Interviewer: What is the target?

Designer: A DUF982 domain-containing protein from the Rhizobium/Agrobacterium group; the sequence may be just one domain. The site is a mostly helical, arginine-rich surface with an adjoining loop.

Interviewer: The binder is an antibody Fv, numbered sequentially along each chain.

The target: MSGGQKMISSSAREDIVQWRVPVAIRIGYGPIELVQGPAEACRYLADRWPFVGGTYHDLAESRCRAAMYRRASVEEARNIFISAAQEACLLD

The starting design: VH: QVQLQQSGAEVMKPGASVKISCKGTGYAVTKRFMEWVKQRPGHGLERIGEIFLKTGYTNYNEKFRGKATFTADKSSKTAYMQLSSLTSEDSAVYYCARQDNDNFGMDYWGQGTSVTVSS VL: DVLMTQTPLSLPVSLGDQASISCRSSQSFLHEDDEEFLEWYLQKPGQSPKLLIYKVSNLASGVPDRFSGSGSGTDFTLKISRVEAEDLGVYYCFQMPFESSTFGGGTKLEIK

The two are predicted to dock like this:
């Protein structure tokens, strides 16, 4: 990760900012998946979420995106992601 | 075109409470954070906190916890800030501003609401 | 709390001069490979603040290219290559770490 290039993708930040405790979710009848931090959470909210019209979905996207750049509290973003996951019936 | 329209100036007595409003138009107001900023003469700008209108989620600068309270009416696309137990230190111009979703800058500002606390 | 210190507090200039305004934070939020979210705002007399620069060096919409921003870590600079009358006012830097939010104290750009 050297050479002066700017890395701005959410996937590039998955290792940099992590939650103290991952969030366990299950999508449909799939396996339990551990969401490790706000960058990974953004990817789930964008690509894997069963319903994007929920009350907390937009908030979770906003806060997790800010949190992966430390512009919002990382652990508060976890709490908001849990609210979105609960709303979508994904909490294990 | 994005606009943030704030309520008019307020002249208040010490110990009172005041509630000022900020209405957004020209964008998806309920899907954005609305920021609140205080400007007191000689003290520059201070961020008070923010509200997400769709959910009512709030985040306060600790300095203003207990002084400022944010609420919102998502159907009218209006955010409110109430200041309690007013003192002369609360005399200021108060701004609302929209937070950009991607870059987090305050890219559009209201015109400001002057609050004067006088004996 | 993060303290943002701006210098100078007042910057008298002649029109057409180059101007340089410094912003120093009490701690760095720079991390490996990281974007920094340092902003500059201009408040003209009698007006609301206006975003000039976001993410250290990116010009906001409608901001002329005589403005530039630079810096990293704790030291940031706003430059105006040729000051025009519309550039006069108070400049603020801003950085919002998750535990606190801090404007700099302001730099007044004014005519000599």

Where do the answers come from?

Designer: Every structure and every effect on binding is computed by a predictive model, and none is measured.

Interviewer: What happens to binding with heavy-chain Y to L at position 57, plus light-chain E to R at 35 and P to L at 97?

Designer: It is predicted to get much weaker. Heavy-chain Y57, in CDR-H2, lies against target L59, E76 and I80 and hydrogen-bonds to E76; leucine reaches only L59. Light-chain D34 also loses its salt bridge to target R13, perhaps because the new arginine brings positive charge nearby. The starting design stays.

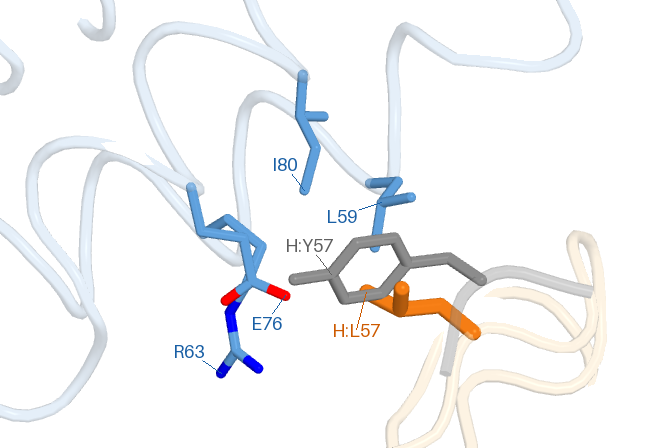
Heavy-chain Y to L at position 57, with the old side chain gray, the new one orange, and target L59, R63, E76 and I80 blue. Throughout, dashed lines are the polar contacts of just the one model drawn; some don't hold up in repeat predictions, and the text doesn't count them.

Interviewer: Would heavy-chain Y to K at position 57, with light-chain D to S at 34 and P to Q at 97, make a stronger or weaker candidate?

Designer: Much weaker, it seems, and the model cannot place it reliably. The variant gives up the tyrosine ring and light-chain D34's salt bridges to target R13 and R70, either of which might matter.

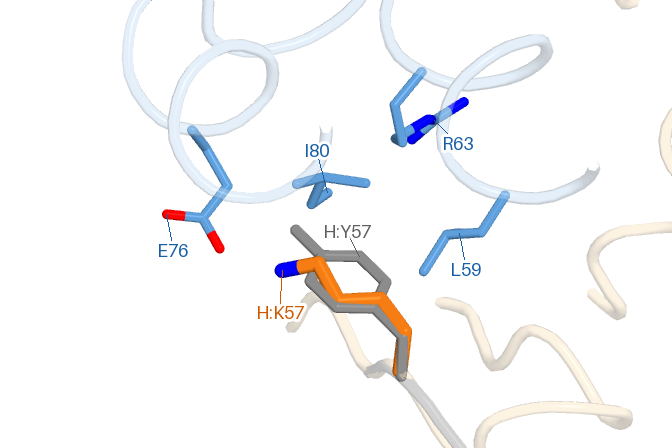
Heavy-chain Y to K at position 57, overlaid on the earlier pose near target L59, E76 and I80.

Interviewer: Is binding lower or higher after heavy-chain F to L at position 52 and K to L at 54, with light-chain F to I at 37?

Designer: Far lower in the prediction, with no dependable placement. Heavy-chain F52 covers target D58 and L59, and heavy-chain K54 pairs with D58. Light-chain F37 rests against target Y69 and R71. Losing two rings may leave too little surface to seat the antibody.

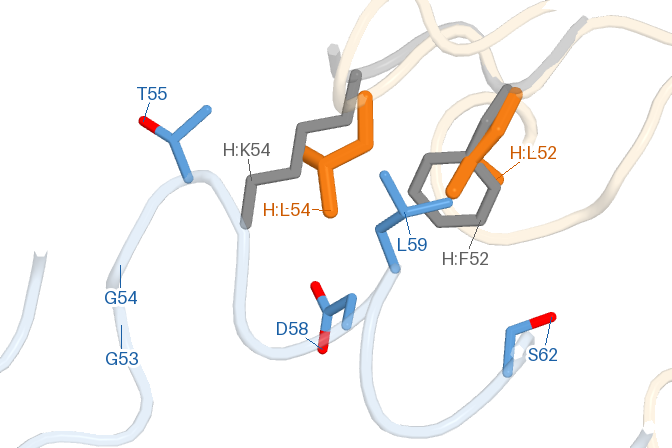
Heavy-chain F to L at position 52 and K to L at 54, overlaid on the earlier pose near target D58 and L59.

Interviewer: Claim: light-chain D to N at position 33, M to S at 96 and F to E at 98 make a better binder. Agree or disagree?

Designer: Agree, it is predicted to bind better. In CDR-L1, D33 only grazes target R13, whereas asparagine settles against it and hydrogen-bonds to target M68's backbone. In CDR-L3, S96 adds a hydrogen bond to target R71. E98 keeps the backbone bond to target R70 and contact with A72 and S73, and its charge plausibly suits these arginines. The credit is shared, and all three carry forward.

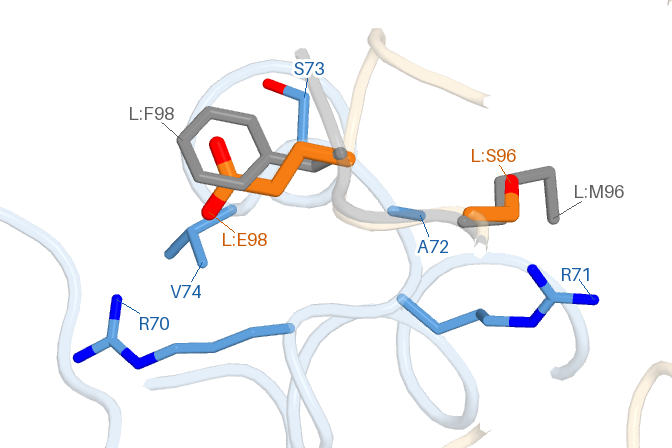
Light-chain M to S at position 96 and F to E at 98, beside target R70, R71, A72 and S73.

Interviewer: Would you keep or drop heavy-chain Y to L at position 57 and N to S at 101, with light-chain F to G at 37?

Designer: Drop it; predicted binding suffers badly and the pose is uncertain. Glycine removes the ring against target Y69 and R71, while the tyrosine over target L59, E76 and I80 goes too, probably loosening both sides of the site.

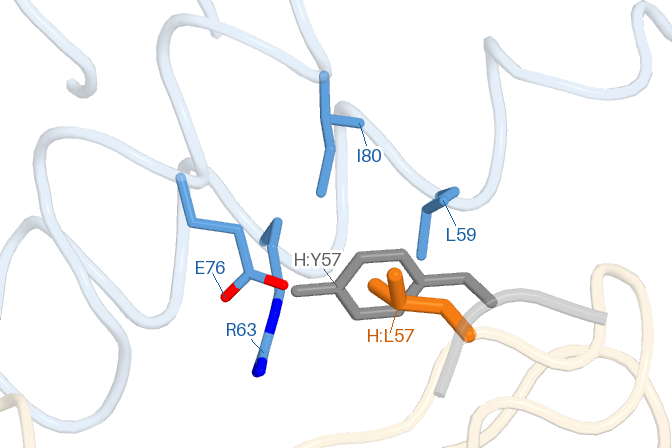
Heavy-chain Y to L at position 57, with target L59, R63, E76 and I80.

Interviewer: What happens with light-chain S to H at position 101 alone?

Designer: Predicted binding improves. This CDR-L3 serine makes no lasting contact, but the longer histidine hydrogen-bonds to target R71. That arginine also switches its salt bridge from light-chain E39 to heavy-chain E35, so histidine may help hold it in a better arrangement. The gain comes despite heavy-chain D102 losing a backbone bond to target R65. This becomes the best design so far.

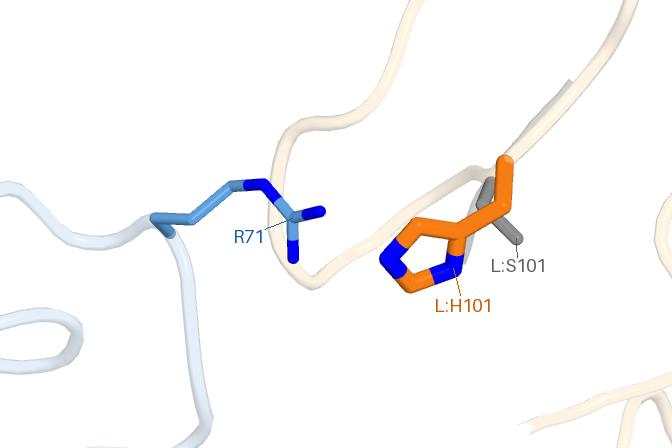
Light-chain S to H at position 101, beside target R71.

Interviewer: Stronger or weaker with heavy-chain F to V at position 52 and F to Q at 104, plus light-chain H to N at 31?

Designer: Much weaker, it seems, with no trustworthy pose. Heavy-chain F104, in CDR-H3, sits against target R65, A66 and R71, and light-chain H31 against R70. Flat rings fit well along arginines, and replacing both, together with heavy-chain F52, probably costs too much packing.

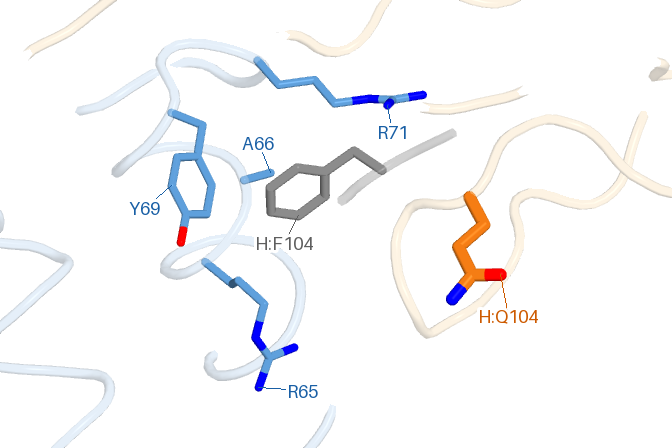
Heavy-chain F to Q at position 104, with target R65, A66, Y69 and R71.

Interviewer: Lower or higher after heavy-chain F to L at position 33, with light-chain H to Y at 31 and S to M at 96?

Designer: Lower, the model says. Heavy-chain F33, in CDR-H1, spans target L59 and R63; leucine keeps only R63. Light-chain Y31 still meets target R70, but methionine loses the serine's extra hydrogen bond to R71, and heavy-chain E35's salt bridge disappears. New hydrogen bonds elsewhere apparently don't compensate.

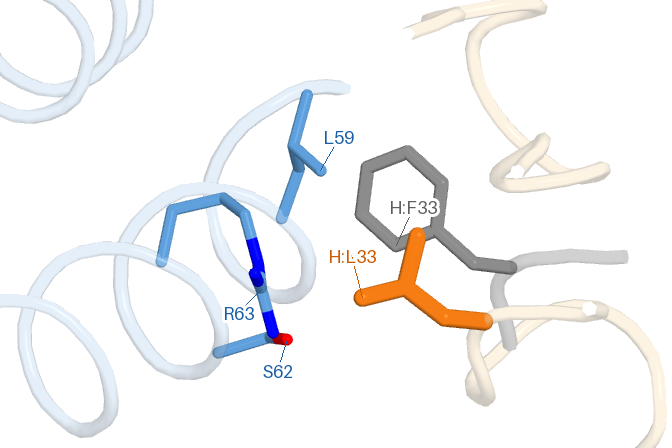
Heavy-chain F to L at position 33, with target L59, S62 and R63.

Interviewer: Claim: heavy-chain F to M at position 52 and T to R at 55, with light-chain H to W at 31, improve on the best design so far.

Designer: Disagree; it is predicted to bind far worse, and its placement is doubtful. Heavy-chain T55 nestles against target T55, Y56 and L59, where arginine may be too large. Heavy-chain F52's ring is also lost, and tryptophan might crowd target R70.

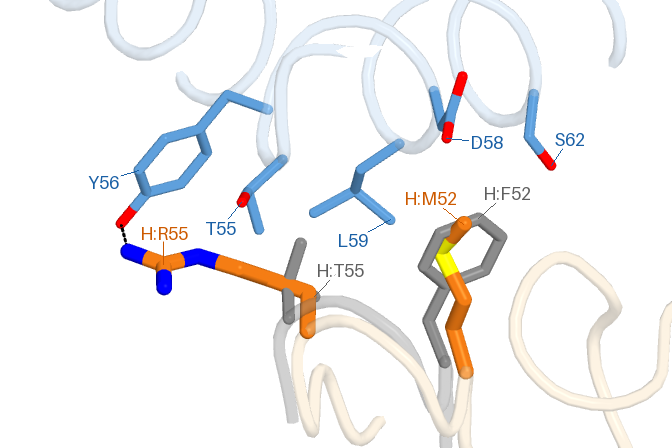
Heavy-chain F to M at position 52 and T to R at 55, with target T55, Y56, D58 and L59.

Interviewer: Keep or drop heavy-chain N to K at position 101 and D to Y at 102, with light-chain E to I at 35?

Designer: Keep it; predicted binding improves. In CDR-H3, D102 no longer has a steady partner, while tyrosine lies against target R65, though K101 gives up a backbone bond to that arginine. Light-chain I35 retains contact with target Y69 using a nonpolar side chain, and heavy-chain F33 now reaches target S62. Better packing is a plausible reason, and all three carry forward.

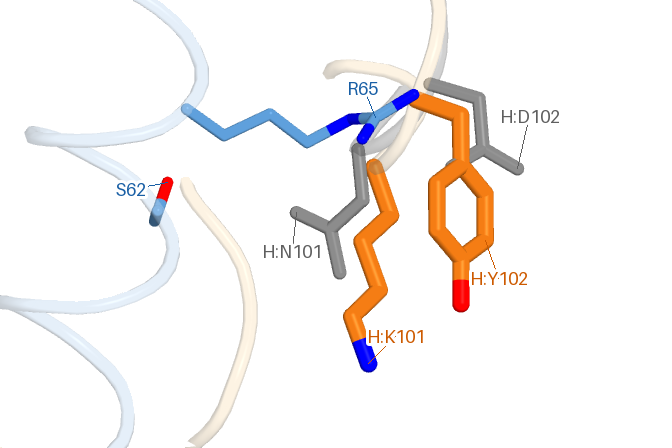
Heavy-chain N to K at position 101 and D to Y at 102, with target S62 and R65.

Interviewer: What happens with heavy-chain K to R at position 31, T to S at 55 and Y to R at 57?

Designer: Modelled binding gets weaker. Heavy-chain R31 gains salt bridges to target D58 and E61, and heavy-chain R57 gains one to E76 while still touching L59 and I80. Serine, however, largely loses the threonine's hold on target T55, Y56 and L59. Added charge pairs may not repay a looser fit.

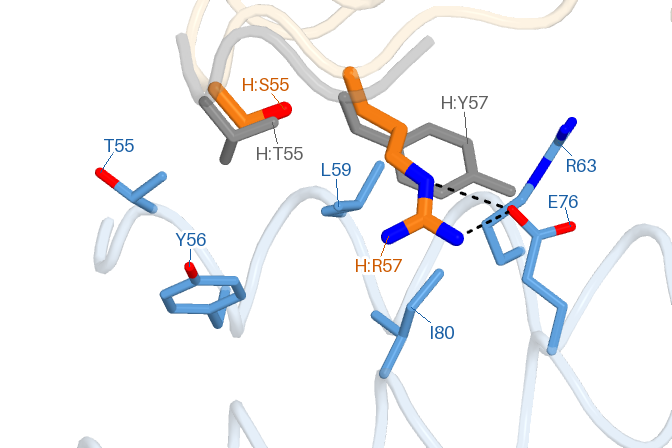
Heavy-chain T to S at position 55 and Y to R at 57, with target T55, Y56, L59, E76 and I80.

Interviewer: Stronger or weaker with heavy-chain K to H at position 54, Y to D at 57 and Y to F at 102?

Designer: Much weaker, it seems. Aspartate touches only target L59 and may be repelled by E76. Histidine loses the salt bridge to target D58. Phenylalanine still meets target R65, but heavy-chain F104 loses that contact, and target R71 switches back to light-chain E39.

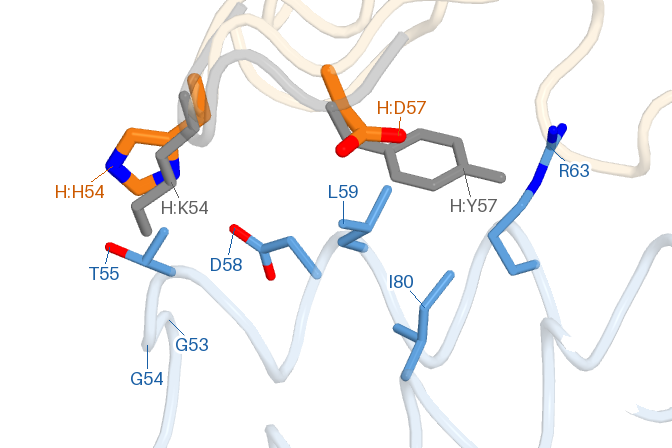
Heavy-chain K to H at position 54 and Y to D at 57, with target T55, D58, L59 and I80.

Interviewer: Lower or higher after heavy-chain K to G at position 54 alone?

Designer: Neither; the prediction is essentially the same. Glycine gives up both the salt bridge to target D58 and a hydrogen bond to target G54's backbone. Those bonds apparently add little, perhaps because water competes for them. The best design so far keeps its lysine.

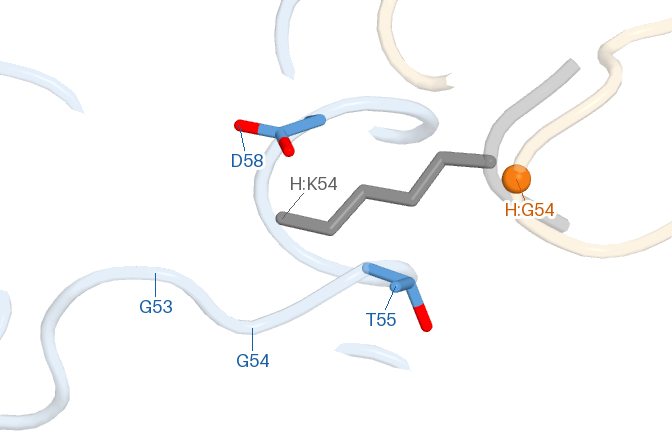
Heavy-chain K to G at position 54, with target G54, T55 and D58.

Interviewer: Claim: heavy-chain K to Y at position 54, with light-chain S to R at 96 and H to L at 101, binds better.

Designer: Disagree; it is expected to bind far worse. Tyrosine trades the lysine's bonds for contact with target T55. The likelier trouble is at target R71, which loses a hydrogen bond from each mutated light-chain position and its salt bridge to heavy-chain E35, while gaining a positively charged neighbor.

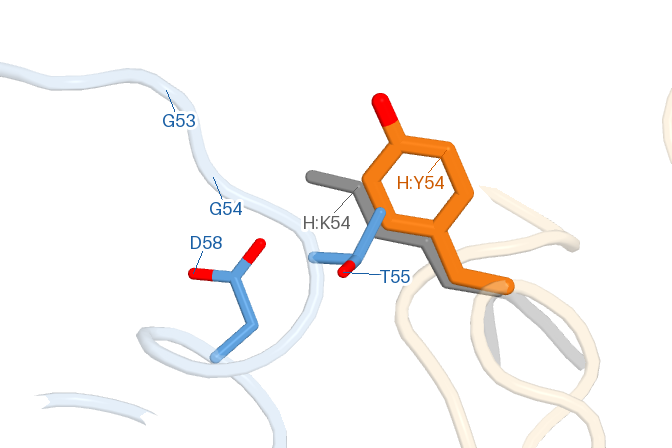
Heavy-chain K to Y at position 54, with target G54, T55 and D58.

Interviewer: Keep or drop heavy-chain Y to T at position 57, with light-chain I to N at 35 and P to I at 97?

Designer: Drop it; predicted binding suffers. Threonine reaches target L59 but misses E76 and I80, asparagine lets go of target Y69, and light-chain I97 only brushes the target. Heavy-chain E35's salt bridge goes too, and new CDR-L3 contacts seem insufficient.

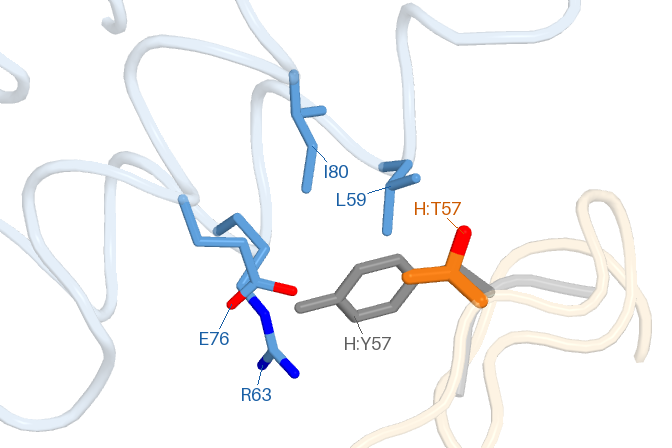
Heavy-chain Y to T at position 57, with target L59, E76 and I80.

Interviewer: What happens with heavy-chain K to G at position 54 and T to V at 55, plus light-chain D to G at 34?

Designer: Nothing really; predicted binding is roughly unchanged, so none is adopted. Valine preserves threonine's contacts with target T55, Y56 and L59, suggesting that shape matters more than the hydroxyl. Light-chain D34 now only skims target R13, so has little to lose.

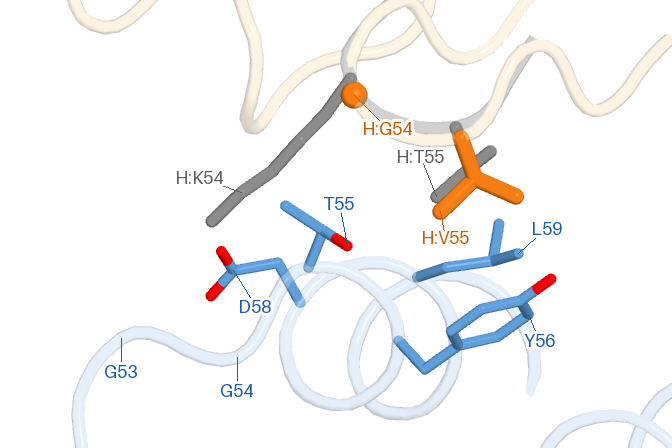
Heavy-chain K to G at position 54 and T to V at 55, with target T55, Y56, D58 and L59.

Interviewer: Stronger or weaker with heavy-chain F to H at position 33, F to Y at 52 and K to V at 101?

Designer: Much weaker, it seems. Histidine hydrogen-bonds to target S62 but loses L59, and heavy-chain K31 leaves target D58. Tyrosine keeps the old contacts, and valine gains a backbone bond to target R65. Added polarity near L59 may hurt, but the contacts don't explain so large a drop.

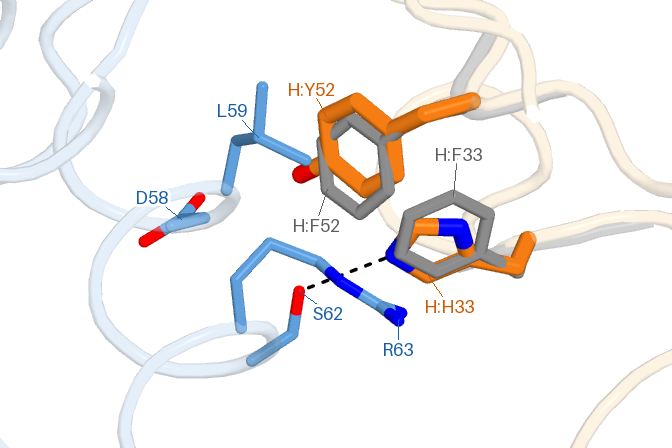
Heavy-chain F to H at position 33 and F to Y at 52, with target D58, L59, S62 and R63.

Interviewer: Lower or higher after heavy-chain Y to F at position 57 and K to L at 101, with light-chain N to S at 33?

Designer: Neither; modelled binding is essentially the same, so nothing is adopted. Phenylalanine still covers target L59, E76 and I80 without the hydrogen bond, suggesting the ring matters most. Leucine gains a backbone bond to target R65, and serine trades the bond to target M68 for contact with Y69.

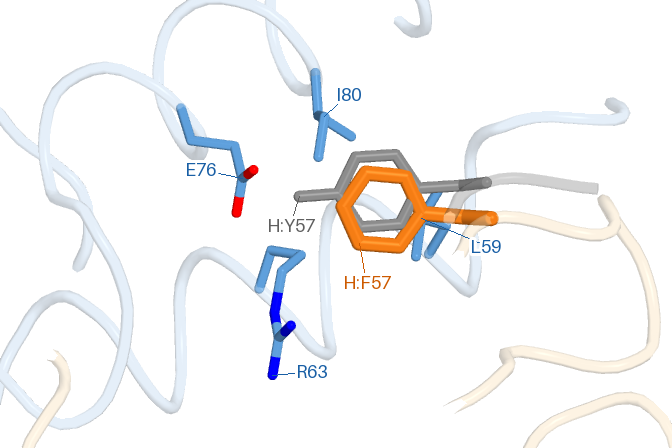
Heavy-chain Y to F at position 57, with target L59, E76 and I80.

Interviewer: Which design is best overall?

Designer: The one with heavy-chain K101 and Y102 and light-chain N33, I35, S96, E98 and H101. It is predicted to bind far better than the start, with a confidently modelled interface.

Its sequence: VH: QVQLQQSGAEVMKPGASVKISCKGTGYAVTKRFMEWVKQRPGHGLERIGEIFLKTGYTNYNEKFRGKATFTADKSSKTAYMQLSSLTSEDSAVYYCARQDKYNFGMDYWGQGTSVTVSS VL: DVLMTQTPLSLPVSLGDQASISCRSSQSFLHENDIEFLEWYLQKPGQSPKLLIYKVSNLASGVPDRFSGSGSGTDFTLKISRVEAEDLGVYYCFQSPEESHTFGGGTKLEIK

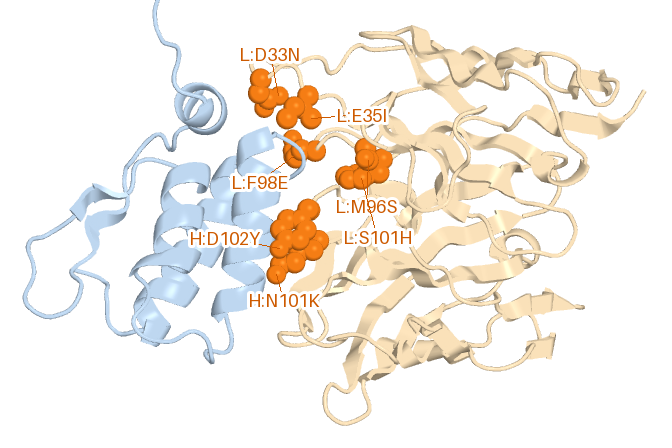
The final complex, target pale blue and binder pale orange, with side chains that differ from the start as orange spheres.

Interviewer: What does this target want from a binder?

Designer: Around target L59, the predictions favor phenylalanines at heavy-chain 33 and 52, threonine or valine at 55, and an aromatic ring at 57 that reaches target E76 and I80. Around target R71, they favor hydrogen-bonding partners at light-chain 96 and 101, with glutamates at heavy-chain 35 and light-chain 98. Rings at heavy-chain 102 and 104 and light-chain 31 and 37 cover target R65, Y69, R70 and R71.

Only light-chain H101's benefit and the dispensability of heavy-chain K54's side chain rest on single mutations; the rest is inferred from combinations. On that evidence, the predictions argue against replacing the rings with non-aromatic side chains, putting positive charge beside target R71, or trading close packing for extra salt bridges.